Biochemist: The target is a type II toxin-antitoxin system RelE/ParE family toxin from Sphingomonas.

Target sequence: MRLVFSRPAANDLREIDHWIAHDNPSRAATFVRELRSACRDLLAFPKAYPVDPRYLPIEIHRRSHGRYVIFYRIGQDRLTIIGIVHSARDSGTILAPRLA

Starting nanobody, numbered sequentially rather than by an antibody scheme: QVQLQESGGGLVQAGGSLRLSCAASGGIGSNYMMGWFRQAPGKEREFVAASSWSGGTTYYADSVRGRFTISRDNAKNTVYLEMNSLKPEDTAVYYCAATNLYLDAEGDWYSKHFWGQGTQVTVSS

In silico complex, binder last:
């Protein structure tokens, strides 16, 4: 199974990096590495984290990392990161256009 | 090349305990993650518990959290599942799983999963 970042998810990581780096560049680097490692680790046991019922019948899994939530989809040969969203934001509004 | 051998399954009464073992051999590296899955008749295989190779991070399905404990013995390349307060709903074939993570030449991550033959756990009421 291969790990894939969607274009919007890759952009989410760049935005998180830039947001944190304004105040703390060294923490931005370490936190983005933590997020990437958390995404990589999903490949080990993809079904270990729950399905978010808000997106049914599309099965979107979620994993928390700090104040961010990683949303991903399990395909036949690919685990696709759909988004990485701060928990204070409305992920439903953010993710809906990515799922169309 | 990687071989996983489960043991410790059996019949137990509700409220009882069992300890499953899984020994890994053949081509395992230091970077294998190990865990347990189970499959009841007519159901999909579901995640139960996992441990990182270092043993620093453990994962549990909500249905078993607080009742099951995963542990490991790195010297023996063995992972254990201690199952307490067993319920009839825990009846299943339990599979040991190992996952290795790889980085390809393009810098993309991928995984390979290895499975044991399974061990039957039956919980009577």
């Amino acid at each position: 199974m291969r790990l894939v970042f969607s274009r919007p998810a890759a952009n989410d990581l760049r935005e998180i990096d830039h947001w944190i780096a304004h105040d703390n560049p060294s923490r931005a680097a370490t936190f983005v590495r933590e997020l990437r490692s958390a995404c990589r680790d999903l490949l080990a046991f993809p079904k270990a984290y729950p399905v978010d019922p808000r997106y049914l019948p599309i099965e979107i899994h979620r994993r928390s990392h700090g104040r961010y939530v990683i949303f991903y989809r399990i395909g036949q040969d690919r685990l696709t990161i759909i988004g990485i969203v701060h928990s204070a934001r409305d992920s439903g509004t953010i993710l809906a256009p990515r799922l169309a | 090349q990687v071989q996983l051998q489960e043991s410790g399954g059996g019949l137990v009464q509700a409220g009882g305990s069992l300890r499953l073992s899984c020994a890994a051999s053949g081509g395992i590296g230091s970077n294998y993650m190990m865990g347990w899955f189970r499959q009841a008749p007519g159901k999909e295989r579901e995640f139960v518990a996992a441990s990182s190779w270092s043993g620093g991070t453990t994962y549990y399905a909500d249905s078993v959290r607080g009742r099951f404990t995963i542990s490991r013995d790195n010297a023996k390349n063995t992972v254990y599942l201690e199952m307490n307060s067993l319920k009839p709903e825990d009846t299943a074939v339990y599979y040991c799983a190992a996952t290795n993570l790889y980085l390809d030449a393009e810098g993309d991550w991928y995984s390979k999963h290895f499975w044991g033959q399974g061990t039957q756990v039956t919980v009577s009421s």

Structural biologist: Every structure and every effect on binding here is a computed prediction, not a measurement.

Biochemist: In the first trial, is the nanobody's Y110F+S111L variant predicted to strengthen or weaken binding?

Structural biologist: It is predicted to weaken it greatly. In the starting binder's CDR3, Y110 rests against target R2, while S111 makes a backbone hydrogen bond with target M1 and both touches target L43 and hydrogen-bonds to its backbone. Leucine adds bulk and removes a hydroxyl, which may spoil that close fit, but the variant has no reliable pose to inspect.

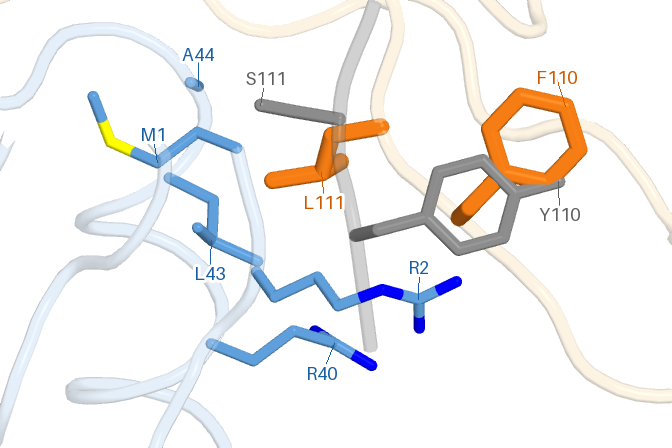
Y110F+S111L laid onto the earlier design's pose, with old side chains gray, new ones orange, and target M1, R2, R40, L43 and A44 blue. In every panel, a dashed line is a polar contact in that particular model; only those that persist from model to model count as bonds in the text.

Biochemist: Does the Y59F+S111Q variant still hold onto the target as well as before?

Structural biologist: No, its predicted hold is far weaker. The binder's Y59, in CDR2, normally lies against target Y49, and phenylalanine keeps that ring. Glutamine keeps position 111 polar but lengthens it, so size may be the trouble. The complex is too uncertain to tell.

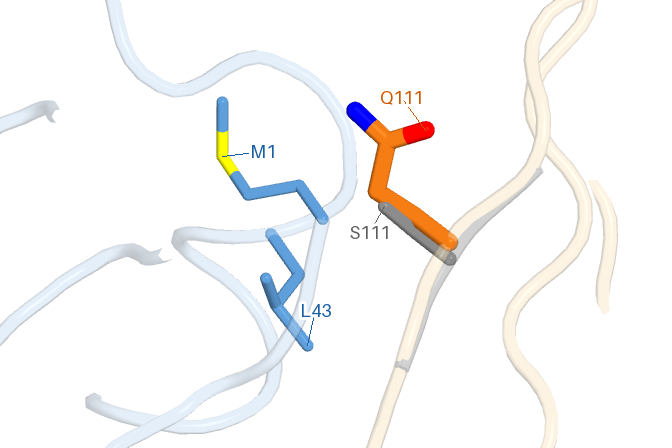
S111Q beside target M1 and L43.

Biochemist: What's the binding outcome of G35F+S111D?

Structural biologist: A large predicted reduction, with no dependable placement of the binder. G35 in CDR1 only grazes target F45 and may lack room for a ring. Aspartate would put a charge beside the hydrophobic target L43. Either could be responsible.

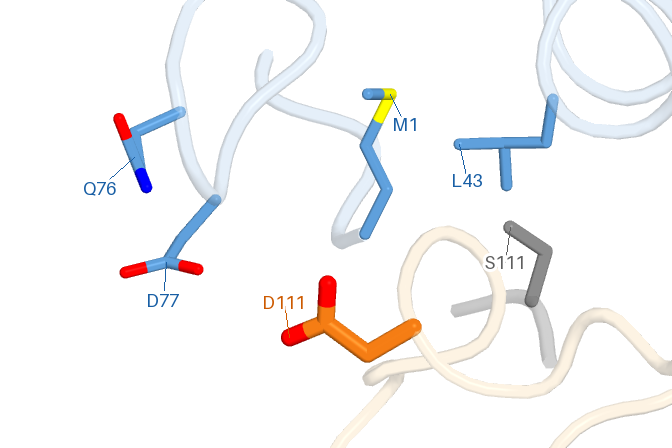
S111D laid onto the earlier design's pose, with target M1, L43, Q76 and D77.

Biochemist: Is Y59M+Y110M+S111I expected to keep, gain or lose binding?

Structural biologist: It is expected to lose a great deal. Flexible methionines replace the rings that meet target Y49 and R2, and a branched isoleucine replaces the serine beside target M1 and L43. The new contacts cannot be assigned, though replacing S111 is common to every loss so far.

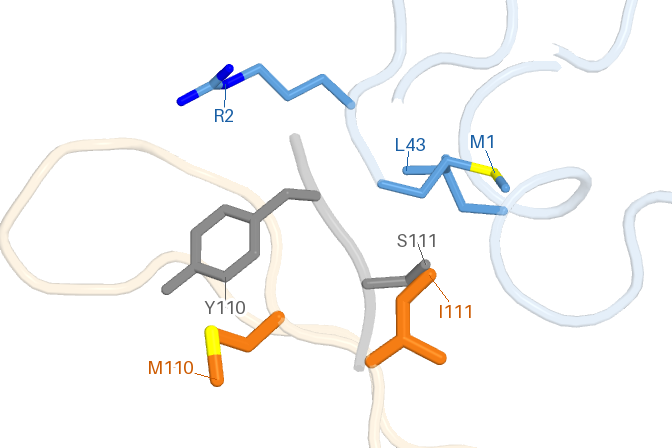
S111I+Y110M near target M1, R2 and L43.

Biochemist: Would D104N+Y110R make the binder better?

Structural biologist: Probably not; predicted binding is worse, so the starting design remains the current lead. The binder's D104 in CDR3 forms a salt bridge with target R2, whereas neutral asparagine finds no lasting contact. R110 still lies against that arginine, but brings positive charge to it. Trading attraction for repulsion plausibly outweighs a new contact between binder L101 and target A44.

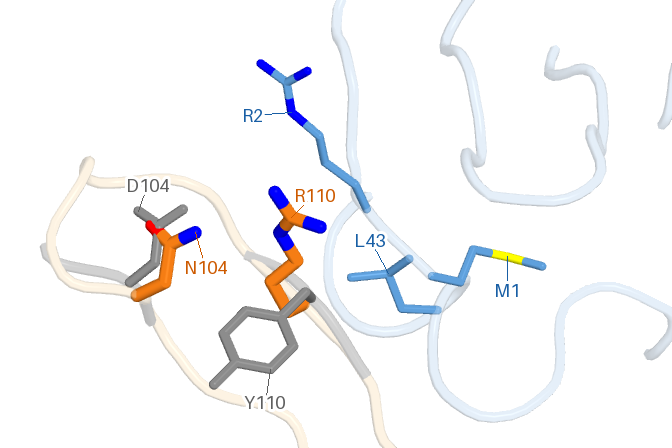
D104N+Y110R with target M1, R2 and L43.

Biochemist: Is M33F+D108V+Y110S predicted to strengthen or weaken binding?

Structural biologist: It is predicted to strengthen it, and this becomes the current lead. In CDR1, F33 keeps methionine's contacts with target A44 and F45 and also reaches target D41. In CDR3, V108 settles against target R2, which aspartate only skimmed, while S110 largely withdraws from it. Binder E106 gains a salt bridge to R2, and binder S111 loses its hydrogen bond to target L43. A broad ring may cover the helix better, but the three substitutions share the credit.

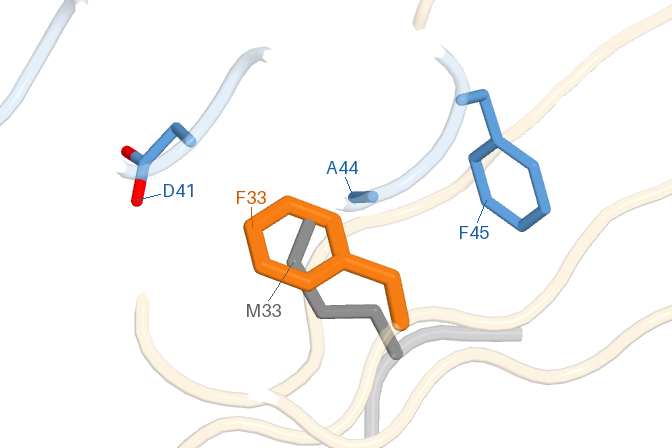
M33F with target D41, A44 and F45.

Biochemist: Does F33L+S110N+H113Y hold on as well as the current lead?

Structural biologist: No, it is predicted to hold less well. The smaller L33 no longer reaches target D41, N110 leans on target R2, and Y113 in CDR3 hydrogen-bonds to the target backbone at L43 instead of A44. Binder L101 also shifts from target R40 to A44. Binder S111 regains its bond to target L43 and binder Y59 meets target A48, apparently without compensating.

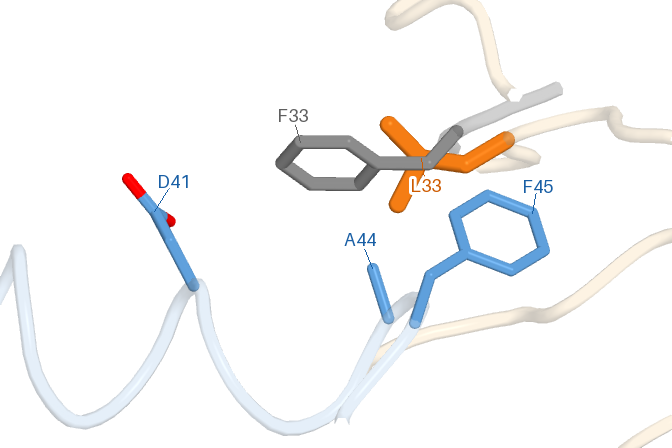
F33L beside target D41, A44 and F45.

Biochemist: What's the binding outcome of L101V+S110P+S111F?

Structural biologist: A steep computed reduction, with no trustworthy pose. The binder's L101 in CDR3 spans target R40 and L43, and valine has less reach. Proline constrains the backbone just before the hydrogen bond to target M1, and phenylalanine may crowd the serine's site. All are plausible causes.

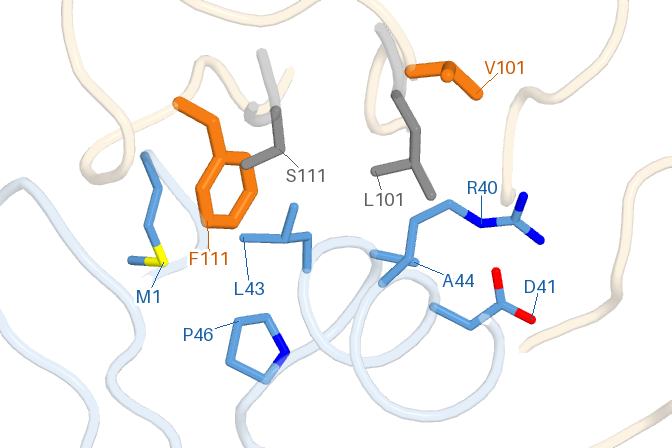
S111F+L101V laid onto the earlier design's pose, near target M1, R40, L43 and A44.

Biochemist: Should G35Q+L101P+S111W keep, gain or lose binding?

Structural biologist: It is predicted to lose heavily. The binder gains bulk near target F45, gives up the leucine against target R40 and L43, and puts the largest side chain of all beside target M1. Crowding and loop distortion are only inferences, because the binder's position is unresolved.

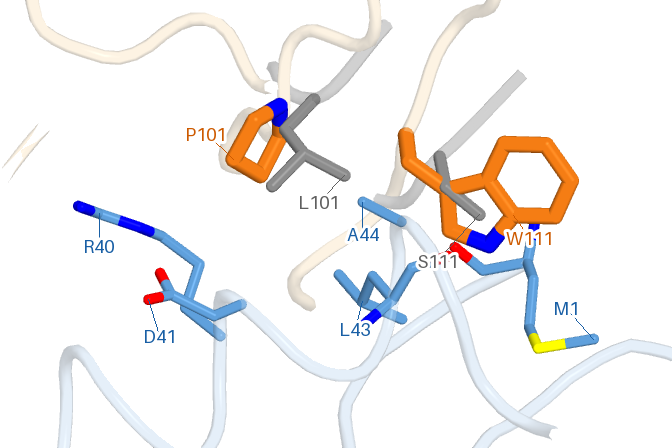
S111W+L101P with target M1, R40, L43 and A44.

Biochemist: Would T99M+S111M make the binder better?

Structural biologist: Probably not; it looks worse in the prediction. The binder's T99 in CDR3 touches target A44 and hydrogen-bonds to its backbone, and methionine keeps only the packing. M111 retains the backbone bond to target M1 and touches target L43 and A44, so a flexible chain can fit here. However, the interface rearranges: binder F37 leaves target F45, binder L101 leaves target R40, and binder Y59 moves from target Y49 to D41. A new salt bridge from binder E44 to target K47 does not rescue it.

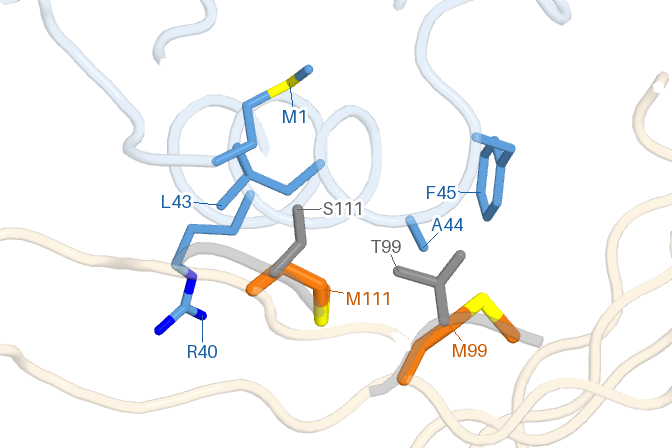
T99M+S111M near target M1, L43, A44 and F45.

Biochemist: Is Y59S+S110Y predicted to strengthen or weaken binding?

Structural biologist: Neither; predicted binding stays about the same, and the current lead stands. S59 only brushes target Y49. The restored Y110 lies against target R2 again, while binder E106 loses its salt bridge there. Either these contacts matter little or the changes offset each other.

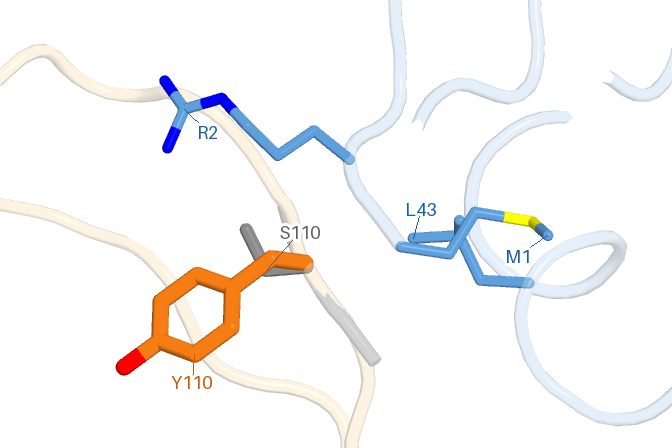
S110Y with target M1, R2 and L43.

Biochemist: Does T99R+S110I still hold onto the target as well?

Structural biologist: No, its modelled hold is much weaker. R99 keeps the hydrogen bond and packing with target A44 and reaches target F45, while I110 rests on target R2. Other contacts are gained too, so the contacts don't explain the loss. Placing a long, charged side chain against a hydrophobic patch may be costly.

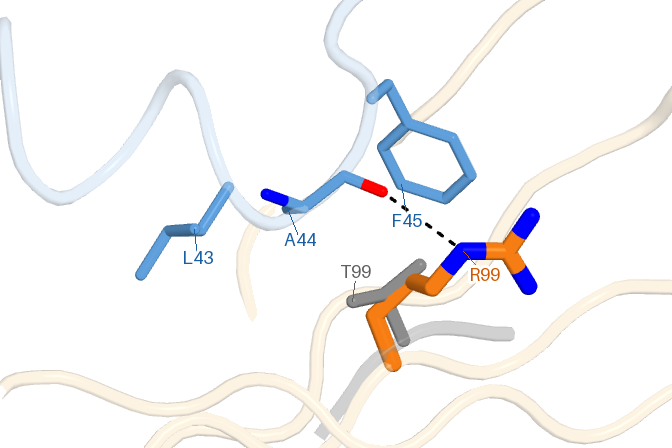
T99R beside target L43, A44 and F45.

Biochemist: What's the binding outcome of A97M+S111M?

Structural biologist: A large predicted reduction, leaving no credible pose. The binder's A97, at the base of CDR3, just grazes target F45, and its S111 sits against target L43. M111 allows a defined complex when paired with T99M, so extra bulk at 97 may add to the damage, though it is not tested alone.

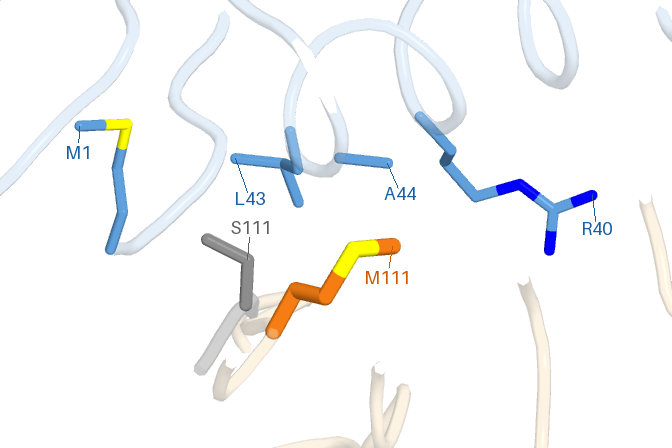
S111M with target M1, R40, L43 and A44.

Biochemist: Is S52R+L101I expected to keep, gain or lose binding?

Structural biologist: It is expected to gain, and both substitutions join the current lead. S52 in CDR2 has no stable contact, but arginine reaches target D41 to form a salt bridge, despite the nearby positive charge of target R40. I101 keeps leucine's contacts with target R40 and L43 and adds A44, while binder A97 closes against target F45. The charge pair, the snugger packing or both could be responsible.

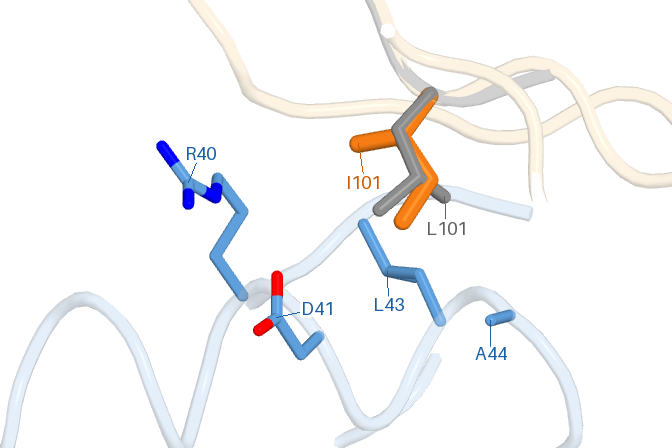
L101I with target R40, D41, L43 and A44.

Biochemist: Would F33W+R52V make the binder better?

Structural biologist: Probably not; predicted binding looks unchanged, so the current lead stays. W33 covers target D41, A44 and F45 as phenylalanine does, while V52 gives up the salt bridge to target D41 and escapes the repulsion from target R40. The larger ring may offset a loss, or the binder's arginine may bring little net benefit.

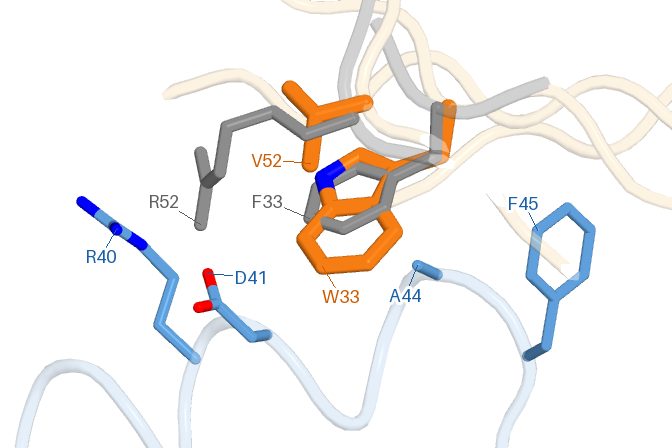
F33W+R52V near target R40, D41, A44 and F45.

Biochemist: Is T99Y+V108Q predicted to strengthen or weaken binding?

Structural biologist: It is predicted to weaken it sharply. Y99 still touches target A44 but loses the hydrogen bond to its backbone, and target F45 loses binder A97 while gaining binder Y59. Q108 rests on target R2 as valine does. That casts suspicion on position 99, where every larger replacement has accompanied a loss.

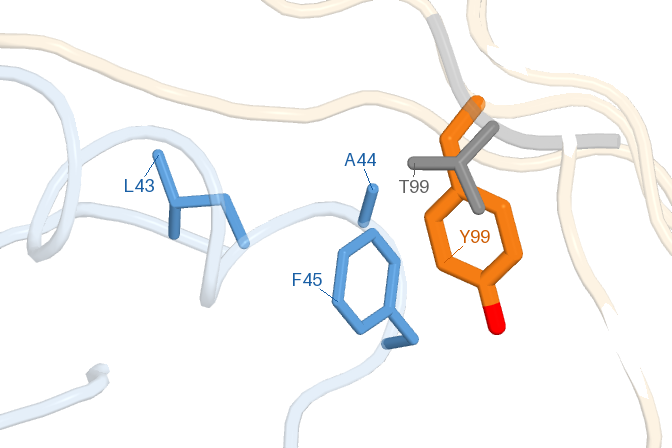
T99Y beside target L43, A44 and F45.

Biochemist: Does A97L+I101V+D104Y hold on as well as the current lead?

Structural biologist: No, it is predicted to hold far less well. L97 still meets target F45, but the shorter V101 lets go of target R40. Y104 lies against target R2 without a salt bridge, and binder E106 loses its bridge as well. Losing that charge pairing may be a major cost, despite a new hydrogen bond from binder Y59 to target D41 and relief of binder R52's repulsion from target R40.

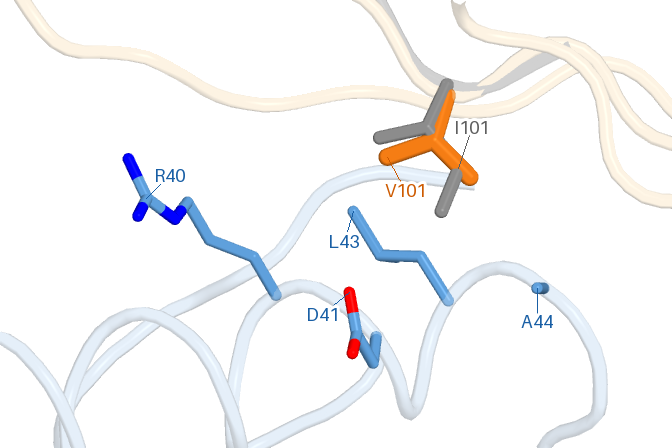
I101V with target R40, D41, L43 and A44.

Biochemist: What's the binding outcome of F33W+M34Y?

Structural biologist: A predicted improvement, making this the current lead. W33 keeps the ring contacts with target D41, A44 and F45, this time with binder R52 present. Its CDR1 neighbour Y34 only skims target F45, as methionine does. Binder H113 adds a hydrogen bond to the backbone of target L43. A broader ring or a subtle reseating of the loops could explain the gain, but neither substitution is isolated.

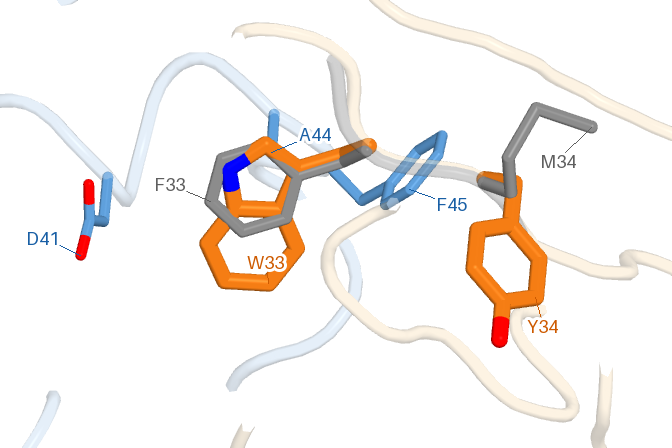
F33W+M34Y with target D41, A44 and F45.

Biochemist: Which design is best overall?

Structural biologist: This one, which carries M33W+M34Y+S52R+L101I+D108V+Y110S relative to the start. It is predicted to bind far better than the starting nanobody, and its interface is modelled with confidence.

Final sequence: QVQLQESGGGLVQAGGSLRLSCAASGGIGSNYWYGWFRQAPGKEREFVAASRWSGGTTYYADSVRGRFTISRDNAKNTVYLEMNSLKPEDTAVYYCAATNIYLDAEGVWSSKHFWGQGTQVTVSS

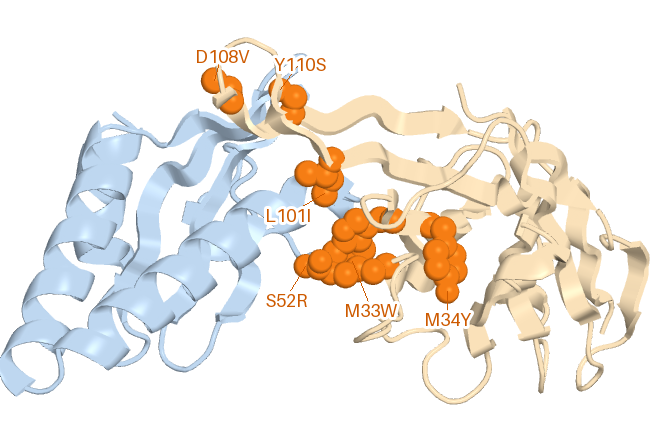
The whole final complex, with the target pale blue, the binder pale orange, and side chains that differ from the start as orange spheres.

Biochemist: What does this target want from a binder?

Structural biologist: The predictions favor hydrophobic cover over the target's R40 to A44 helix and the adjoining F45. On the binder, that means an aromatic ring at 33 and isoleucine or leucine at 101, supported by F37, A50 and A97 around target F45, and by F47 against target A48. Arginine at 52 can pair with target D41, though it appears dispensable when tryptophan arrives at 33.

Along the target's first strand, they favor backbone hydrogen bonds from binder W109 and S111 to target L3 and M1, with acidic side chains at 104 and, less clearly, 106 facing target R2. Binder T99 and H113 supply hydrogen bonds to the helix backbone, while binder positions 59 and 110 seem more forgiving.

Because the substitutions come in groups, each preference is an inference. The most consistent is to keep a small serine at 111 and threonine at 99. The predictions also discourage bulk at 35 and 97, valine or proline at 101, and removing the acid at 104 or adding positive charge beside target R2.